Side-chain changes in an antibody Fv directed at a BrnT family toxin

The target, a BrnT family toxin from Agrobacterium: MWHDKYGLTVTAHNIGEERFALIALLGEKLWLAVHTVRGGRIRIISVRRVRELERYHYEDNKRRRIRQDGR

The starting Fv, numbered sequentially along each of its chains, VH and VL: VH: EVQLVESGGGLVQPGGSLRLSCAASGFTLDDADMHWVRQAPGKGLEWVARIITILNLKRYADSVKGRFTISADTSKNTAYLQMNSLRAEDTAVYYCAREEEDDLDDQYYEMYWGQGTLVTVSS VL: DIQMTQSPSSLSASVGDRVTITCRASQDVYYEGENDLAWYQQKPGKAPKLLIYWGSNLSSGVPSRFSGSGSGTDFTLTISSLQPEDFATYYCQQDNHDPWTFGQGTKVEIK

In silico complex, binder last:
């Protein structure tokens, strides 16, 4: 997942420990991982399949970054 | 214990507005998949809206797009459905639901539902 | 949208009967190793209750007399020995594509 150049990380702010969402490829499949960071270490809370809404979000972000990198 | 409690339903005239609340306990809305599903009297179930809270991604049924807005306030652990320009065909019991899916270790899937709140749109 | 068609619309049965309800999706609901097909039970005045997820997996706390089978577009809910508490309306539902769509429901009534 962290090997995906086009991985999309989003930070959710709450009262407690900060949570992050990563949408990224693992192999040929897109996954959504929710995680925290404590003491420089990643702690994974959950992982699930990416569905239609998340996939469109990932692809839109990837398309924008390709335009920036390629031109 | 996961619990969802809807409120805010009632009688409203066509063209009016209502805001439904879904108070959550036993889990945090910081990273939740939340849905609104409605059921007209004597009819089947109809999906209305979805929010993936951690991404702030939202999706709507075509029948409500542009009129309804789903949202979540994580500080109050409450999801909302703002319903504007209400029509007679919006008359239904409205359920909020939490979809939980995790593939980290073992496959896990569950749905939690509130008790529903009745919205009646009548002139 | 994926249309979900249940059969029958209603049935009458006695306690102890084997009950079978079918559901057909207008397109394949298979996604990344799972059939995105669920079965719900609903009693009057109550919220739906998840029985089966991903075509054949029994939800937590659901009695083993309930089972799901099928794949792709054709799915079946079976109640092996109907109990008094099983008289309800049953819905199939897909979440393969937005929007979620439900079958029209099957009402199981006491004979």
């Amino acid at each position: 997942m962290w090997h995906d150049k086009y991985g999309l990380t989003v930070t959710a702010h709450n009262i407690g420990e900060e949570r992050f969402a990563l949408i990224a490829l693992l192999g040929e499949k897109l996954w959504l991982a929710v995680h925290t960071v404590r003491g420089g270490r990643i702690r994974i809370i959950s992982v699930r399949r990416v569905r239609e809404l998340e996939r469109y979000h990932y692809e839109d972000n990837k398309r924008r970054r390709i335009r920036q990198d390629g031109r | 214990e996961v619990q969802l409690v809807e409120s805010g339903g009632g009688l409203v005239q066509p063209g009016g507005s209502l805001r439904l609340s879904c108070a959550a306990s036993g889990f945090t809305l910081d990273d939740a998949d939340m849905h609104w599903v409605r059921q007209a009297p004597g009819k089947g179930l109809e999906w209305v809206a979805r929010i993936i809270t951690i991404l702030n991604l939202k999706r709507y049924a075509d029948s409500v797009k542009g009129r309804f807005t789903i949202s979540a306030d994580t500080s109050k652990n409450t999801a909302y459905l703002q319903m504007n320009s209400l029509r007679a065909e919006d008359t239904a019991v409205y359920y909020c639901a939490r979809e939980e899916e995790d593939d980290l270790d073992d496959q896990y899937y569950e749905m939690y539902w509130g008790q529903g709140t009745l919205v009646t749109v009548s002139s | 949208d994926i249309q979900m068609t249940q059969s029958p619309s209603s049935l009458s049965a006695s306690v102890g009967d084997r009950v079978t309800i079918t559901c057909r999706a207008s397109q394949d609901v298979y996604y990344e190793g799972e059939n995105d097909l669920a079965w719900y039970q609903q009693k009057p005045g109550k919220a739906p209750k998840l029985l089966i997820y991903w075509g054949s997996n029994l939800s937590s706390g659901v009695p083993s007399r309930f089972s799901g089978s099928g794949s792709g577009t054709d799915f079946t809910l079976t109640i092996s020995s109907l109990q008094p508490e099983d008289f309800a309306t049953y819905y199939c539902q897909q979440d393969n594509h937005d929007p979620w769509t439900f079958g029209q429901g099957t009402k199981v009534e006491i004979k």

All structures and binding effects described here were computed, and none was measured.

1. VH Glu101→Leu with VL Glu32→Gln gave weaker predicted binding than the starting design, which remained the template. In CDR-H3, Glu101 had formed salt bridges with the target's Arg49 and Arg51, whereas leucine only lay against target Arg48. VL Gln32 still met target Lys29, but VL Tyr31 lost its hydrogen bonds to the target. Removing negative charge beside an arginine cluster was a plausible cause, although the changes were not separated.

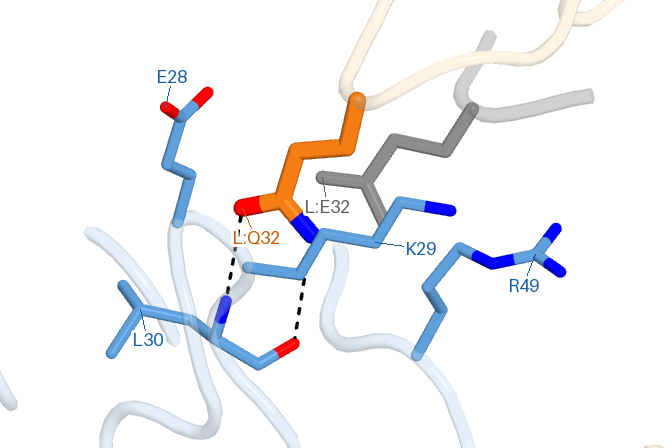
VL Glu32→Gln near target Lys29 and Arg49, with the old side chain gray, the new one orange and target residues blue. Dashes in these pictures mark polar contacts in a single prediction; some don't hold up in repeat predictions, and the text doesn't count them.

2. VH Leu57→Asn, in CDR-H2, scored below the template. Leucine had rested on Leu53 and His57 of the target's helix. Asparagine hydrogen-bonded to that histidine but left Leu53, suggesting that a polar contact was a poor exchange for nonpolar cover.

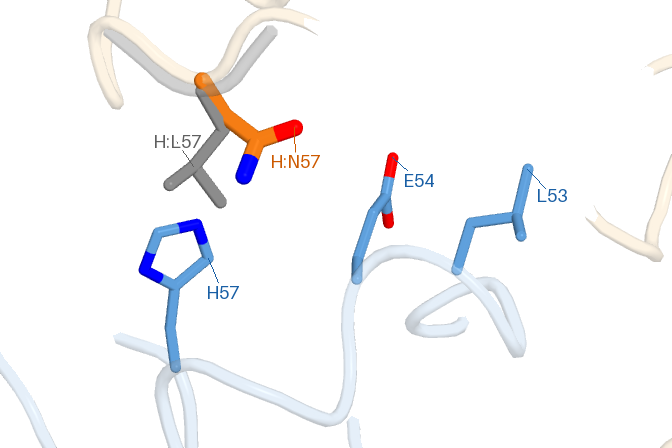
VH Leu57→Asn beside target Leu53, Glu54 and His57.

3. Predicted binding weakened with VH Leu57→Val and VH Leu104→His. Valine still touched target Leu53 and His57, and histidine still touched target Ile44, so the contacts did not clearly explain the result. A shorter side chain at VH 57 or a more polar one at VH 104 may have fitted less closely.

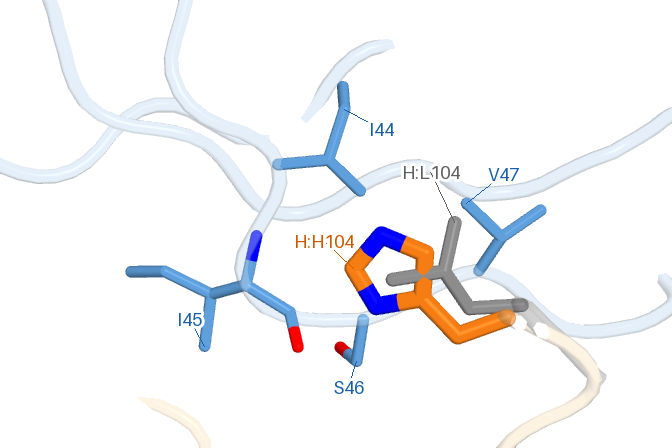
VH Leu104→His beside target Ile44 to Val47.

4. VL Trp54→Tyr scored level with the template and was not kept. This CDR-L2 tryptophan had only grazed target Arg49 and Arg51. Tyrosine hydrogen-bonded to them, but such bonds compete with water, which may be why they brought no net gain.

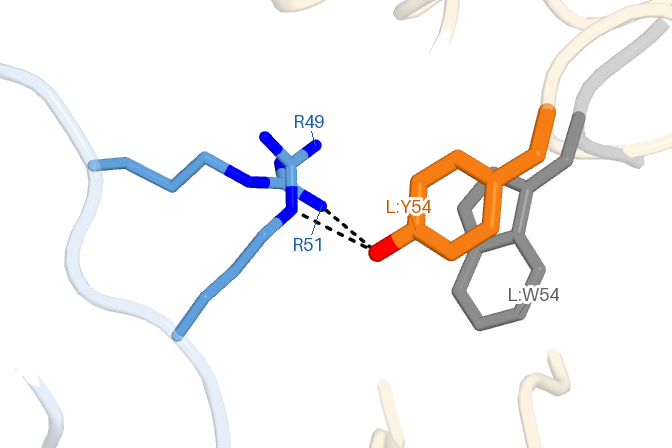
VL Trp54→Tyr with target Arg49 and Arg51.

5. VH Asp30→Ile strengthened predicted binding. The CDR-H1 aspartate had contacted only target Asn14, with a hydrogen bond. Isoleucine gave up that bond but lay across target Ala12, Asn14 and Arg19. Broader nonpolar contact probably accounted for the gain, since even arginine offers a hydrocarbon stem. This variant became the template.

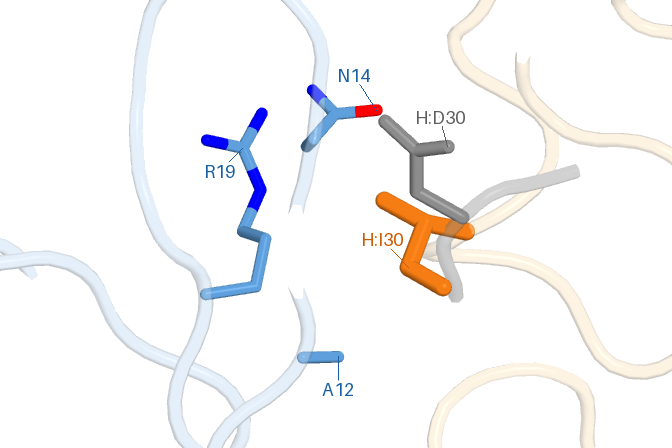
VH Asp30→Ile against target Ala12, Asn14 and Arg19.

6. The variant carrying VH Arg59→Ser and VH Asp102→Asn scored above the template and replaced it. Serine, like arginine, touched target Leu53. In the previous template Asp102 had made only glancing contact, but asparagine lay on target Ser46 and hydrogen-bonded to the backbone of Ile45 and Val47. An amide can both donate and accept hydrogen bonds, which suits the edge of a strand, although the serine may also have contributed.

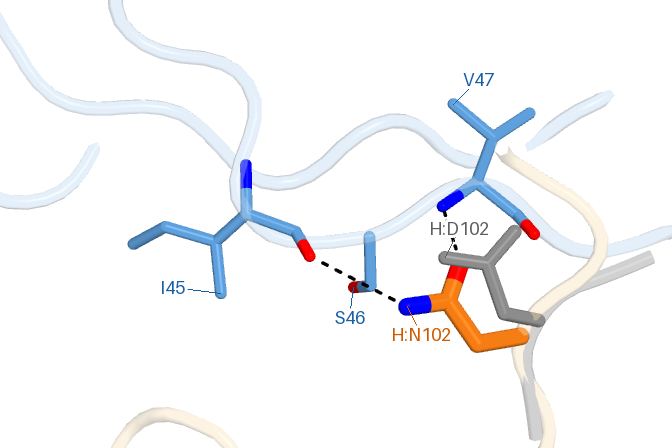
VH Asp102→Asn along target Ile45, Ser46 and Val47.

7. Combining VH Leu55→Lys with VH Asp103→Phe made predicted binding far weaker. The complex could not be modelled reliably, so the new contacts were unknown. Leu55 had occupied a hydrophobic patch of target Val10, Ala21, Ile23 and Leu32, while Asp103 had touched target Trp31 and paired backbone to backbone with Val47. Burying a lysine charge in that patch was the likelier problem, though this remained an inference.

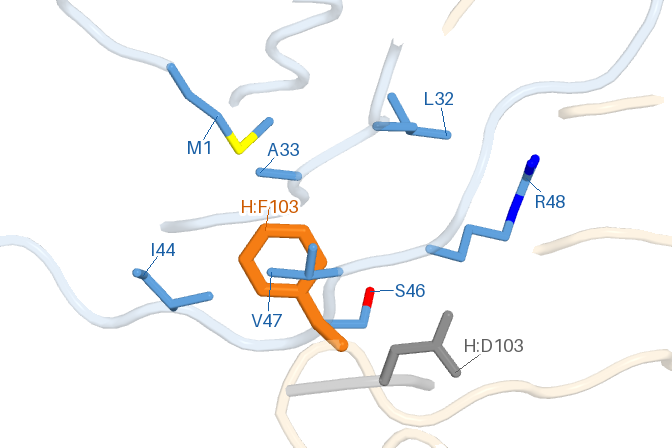
VH Asp103→Phe laid onto the earlier design's pose, near target Ser46, Val47 and Arg48.

8. VH Ile52→Tyr, VH Glu101→Tyr and VL Trp54→Glu together scored below the template. VH Tyr52 traded target Leu53 for Leu32, which neighbouring VH Leu55 no longer reached. VH Tyr101 lacked the salt bridges to target Arg49 and Arg51, and VL Glu54 found no stable partner. Either crowding in CDR-H2 or the lost charge pairing could have been responsible.

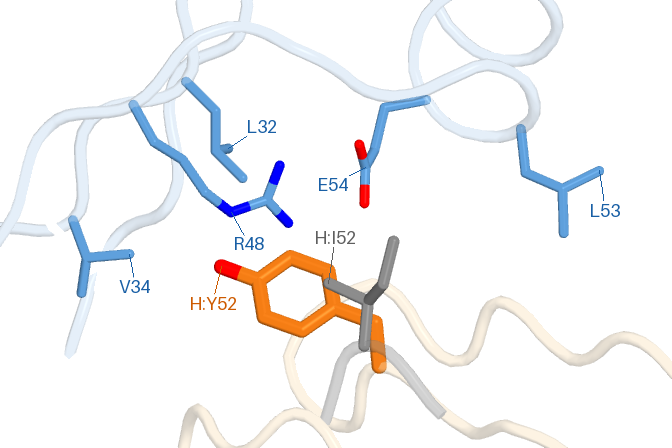
VH Ile52→Tyr among target Leu32, Leu53 and Glu54.

9. With VH Ile52→Val and VL Asp95→Ser, predicted binding was essentially unchanged, and the template stayed. Valine largely withdrew from target Leu53 and Glu54, and serine lost the aspartate's salt bridge and backbone hydrogen bond to target Arg51. These contacts appeared dispensable, or were offset by new ones such as VH Leu57 against target Glu54.

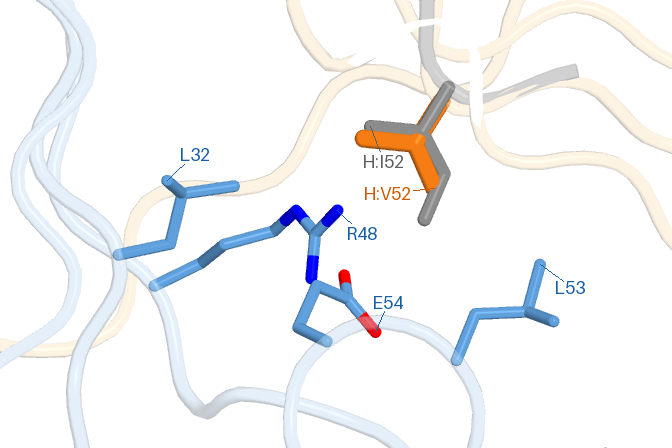
VH Ile52→Val near target Leu53 and Glu54.

10. Weaker predicted binding followed VH Leu57→Ser, VH Lys58→Met and VH Asn102→Val. Serine hydrogen-bonded to target His57 but abandoned Leu53, as asparagine had in variant 2. Valine had no amide with which to hold the backbone of target Ile45 and Val47. VH 58 stayed at the margin, so the other changes seemed the likelier causes.

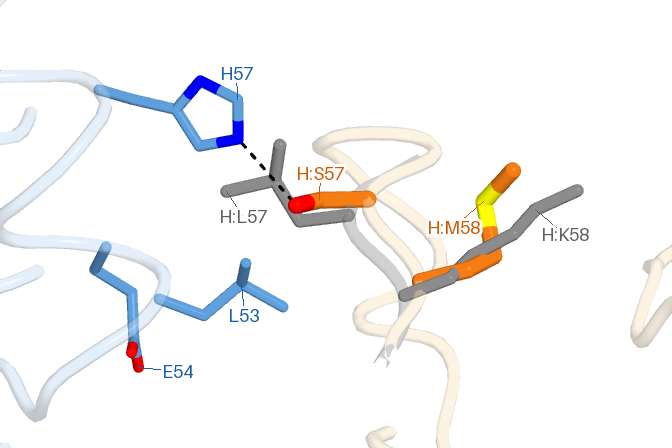
VH Leu57→Ser and VH Lys58→Met near target Leu53, Glu54 and His57.

11. VH Asp103→Tyr, VH Gln107→Pro and VL His97→Lys gave stronger predicted binding, and all passed into the template. Tyrosine kept the contact with target Trp31 and the backbone pairing with Val47, while also lying against Arg49 and hydrogen-bonding to it. In CDR-L3, lysine replaced a hydrogen bond to target Glu52 with a salt bridge. VH 107 had no lasting target contact before or after, though proline may have stiffened the loop. The credit could not be divided, but an aromatic ring at VH 103 was evidently tolerated, pointing again to VH Lys55 in variant 7.

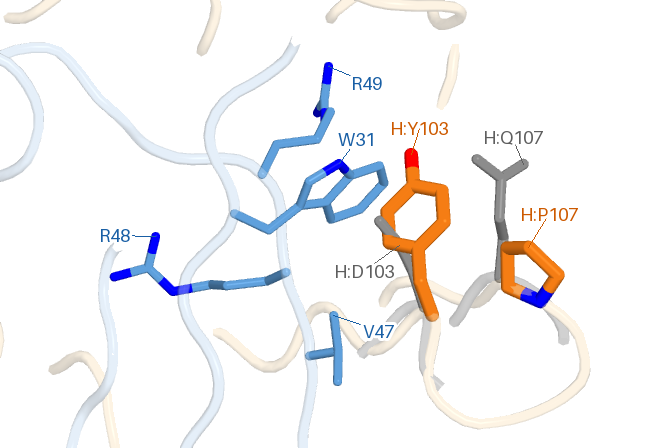
VH Asp103→Tyr and VH Gln107→Pro, with target Trp31, Val47, Arg48 and Arg49.

12. VH Lys58→Gly scored about the same as the template and was not adopted. Both residues merely brushed target Leu53, so the lysine side chain apparently contributed little.

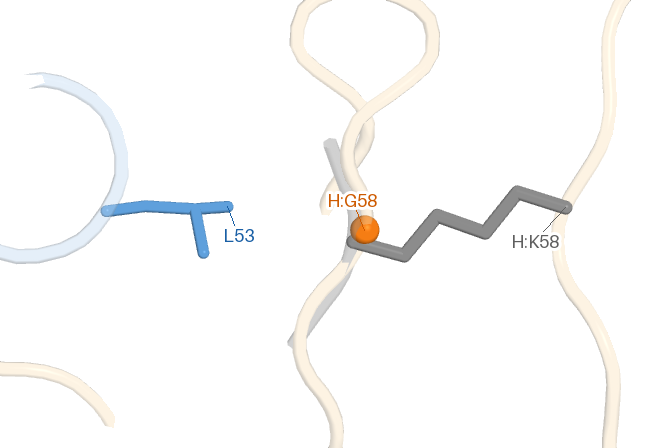
VH Lys58→Gly near target Leu53.

13. The combination of VH Thr28→Tyr, VH Ile54→Leu and VL Asp36→Asn fell below the template. VH 28 remained peripheral, and VH Leu54 added target Ala12 and Phe20 to the isoleucine's contacts with Arg19, Ala21 and Val34. However, the VL 36 salt bridge to target Arg49 became a neutral hydrogen bond, and VH Asn102 released the backbone of target Ile45. These losses may have outweighed the wider contact.

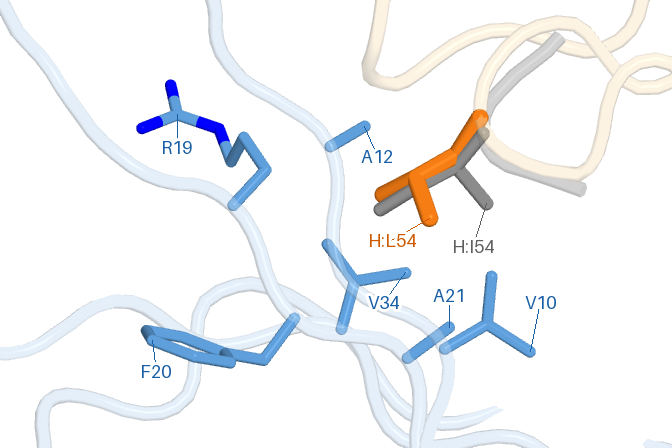
VH Ile54→Leu among target Ala12, Arg19, Phe20, Ala21 and Val34.

14. Predicted binding was weaker with VH Leu55→Met, VH Ser59→Arg and VH Glu101→Ile. Methionine kept target Ile23 and reached His57, but left Val10, Ala21 and Glu54. The restored VH Arg59 touched target Leu53. Isoleucine could not reproduce the glutamate's salt bridges to target Arg49 and Arg51. Both the hydrophobic patch and the arginine cluster thus lost contacts, and either could have mattered.

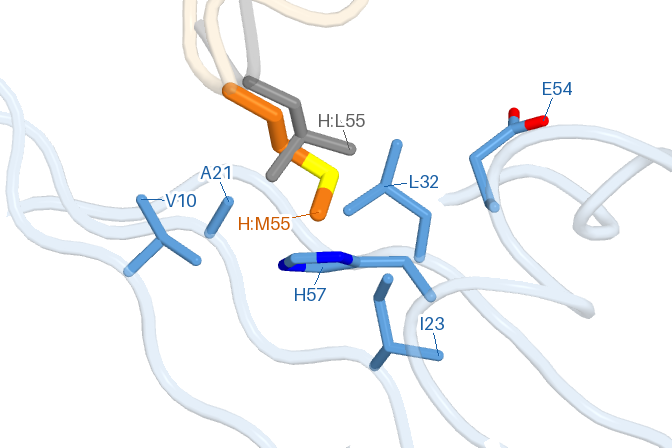
VH Leu55→Met near target Val10, Ala21, Ile23 and His57.

15. VH Asp31→Asn, VH Ile54→Phe and VH Tyr103→Glu also scored below the template. Asparagine lost the salt bridge to target Arg19. Glutamate preserved the backbone pairing with target Val47 but not the tyrosine's hold on Arg49. Phenylalanine spread over more of the target's sheet, adding Val10 to Ala12 and Phe20, yet, as in variant 13, wider contact at VH 54 did not rescue the combination.

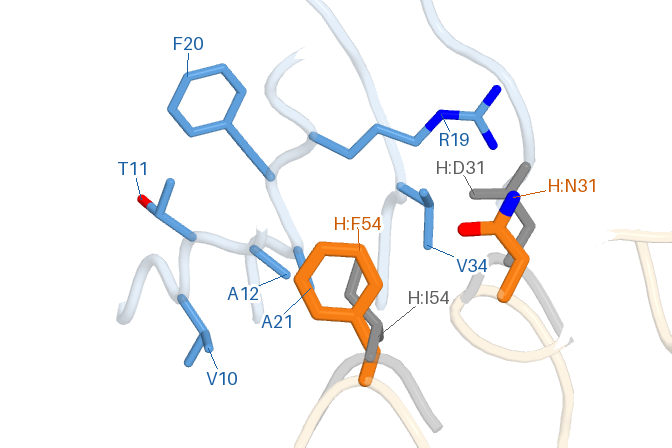
VH Ile54→Phe and VH Asp31→Asn near target Ala12, Arg19, Ala21 and Val34.

16. Introducing VH Asp31→Met, VH Lys58→Tyr and VH Glu101→Tyr weakened predicted binding. Methionine lay against target Arg19, Val34 and Ile45, while VH 58 again hardly reached the target. VH Tyr101 hydrogen-bonded to target Arg51 and the backbone of Arg49. The original salt bridges at VH 31 and VH 101 were gone, however, suggesting that neutral contacts did not make up for the acids.

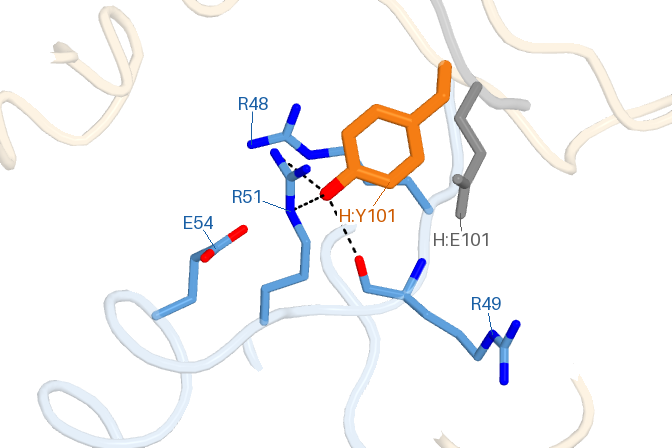
VH Glu101→Tyr among target Arg48, Arg49 and Arg51.

17. VH Lys58→Arg with VL Lys97→Arg left predicted binding much as it was, and neither change was kept. VH 58 still only skimmed target Leu53. VL Arg97 lost the lysine's salt bridge to target Glu52 without evident cost, implying that this bridge was not essential.

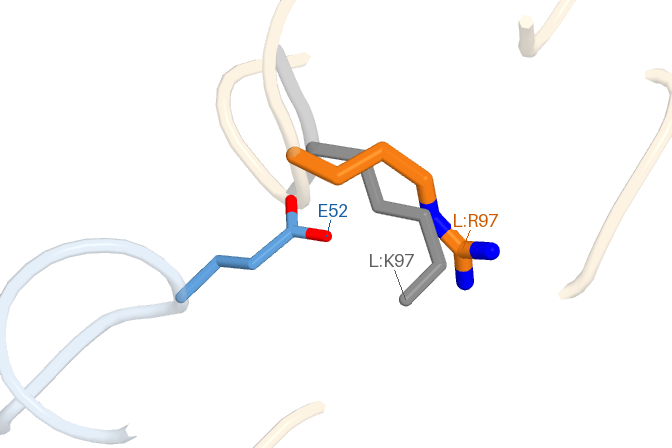
VL Lys97→Arg near target Glu52.

18. A variant with VH Leu57→Met, VH Leu104→Pro and VL Glu34→Asp scored below the template. Methionine retained target Leu53 and His57, but proline lost Ile44, and the shorter VL acid scarcely reached target Arg49. VH Glu101 and VH Asn102 also lost hydrogen bonds to the target's backbone, so proline may have distorted CDR-H3.

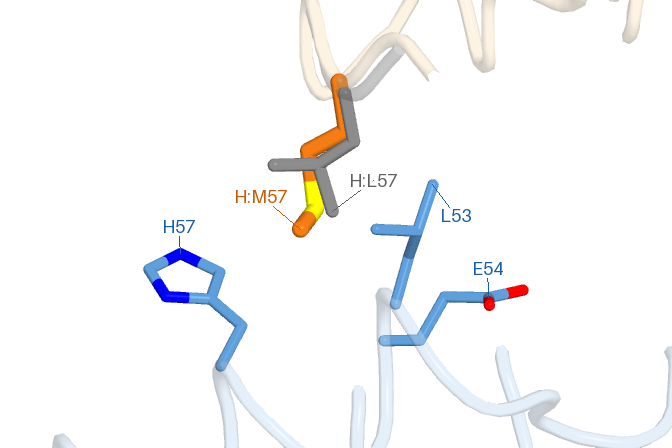
VH Leu57→Met beside target Leu53, Glu54 and His57.

The best design was variant 11, which carried VH Asp30→Ile, Arg59→Ser, Asp102→Asn, Asp103→Tyr and Gln107→Pro, together with VL His97→Lys. Its interface was modelled with confidence, and its predicted binding was far stronger than that of the starting Fv.

Its sequence: VH: EVQLVESGGGLVQPGGSLRLSCAASGFTLIDADMHWVRQAPGKGLEWVARIITILNLKSYADSVKGRFTISADTSKNTAYLQMNSLRAEDTAVYYCAREEENYLDDPYYEMYWGQGTLVTVSS VL: DIQMTQSPSSLSASVGDRVTITCRASQDVYYEGENDLAWYQQKPGKAPKLLIYWGSNLSSGVPSRFSGSGSGTDFTLTISSLQPEDFATYYCQQDNKDPWTFGQGTKVEIK

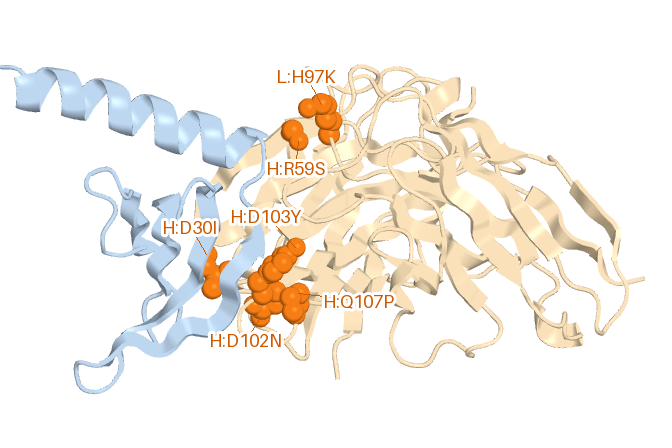
The whole final complex, with the target pale blue, the Fv pale orange and side chains that differ from the start as orange spheres.

The predictions favored acids facing the target's arginines: VH Asp31 at Arg19, VH Asp33 at Arg48, and VH Glu101 and VL Asp36 at Arg49, with VH Glu101 also reaching Arg51. Along the target strand from Ile44 to Arg49, they favored a hydrophobic residue at VH 104, an amide at VH 102 to bond with the backbone, and tyrosine at VH 103 against Trp31 and Arg49. Most of these preferences were inferred from combined changes.

Elsewhere the predictions favored aliphatic side chains: VH Ile30 over target Ala12, Asn14 and Arg19, VH Ile54 and Leu55 on the hydrophobic sheet around target Ala21, and VH Leu57 against the target's helix. Of these, only VH 30 and VH 57 were tested alone. VH 58, VL 54 and VL 97 tolerated some variation. The changes to avoid, on this computed evidence, were a charge at VH 55, a small polar residue at VH 57, proline at VH 104, and removal of the acid at VH 31 or VH 101.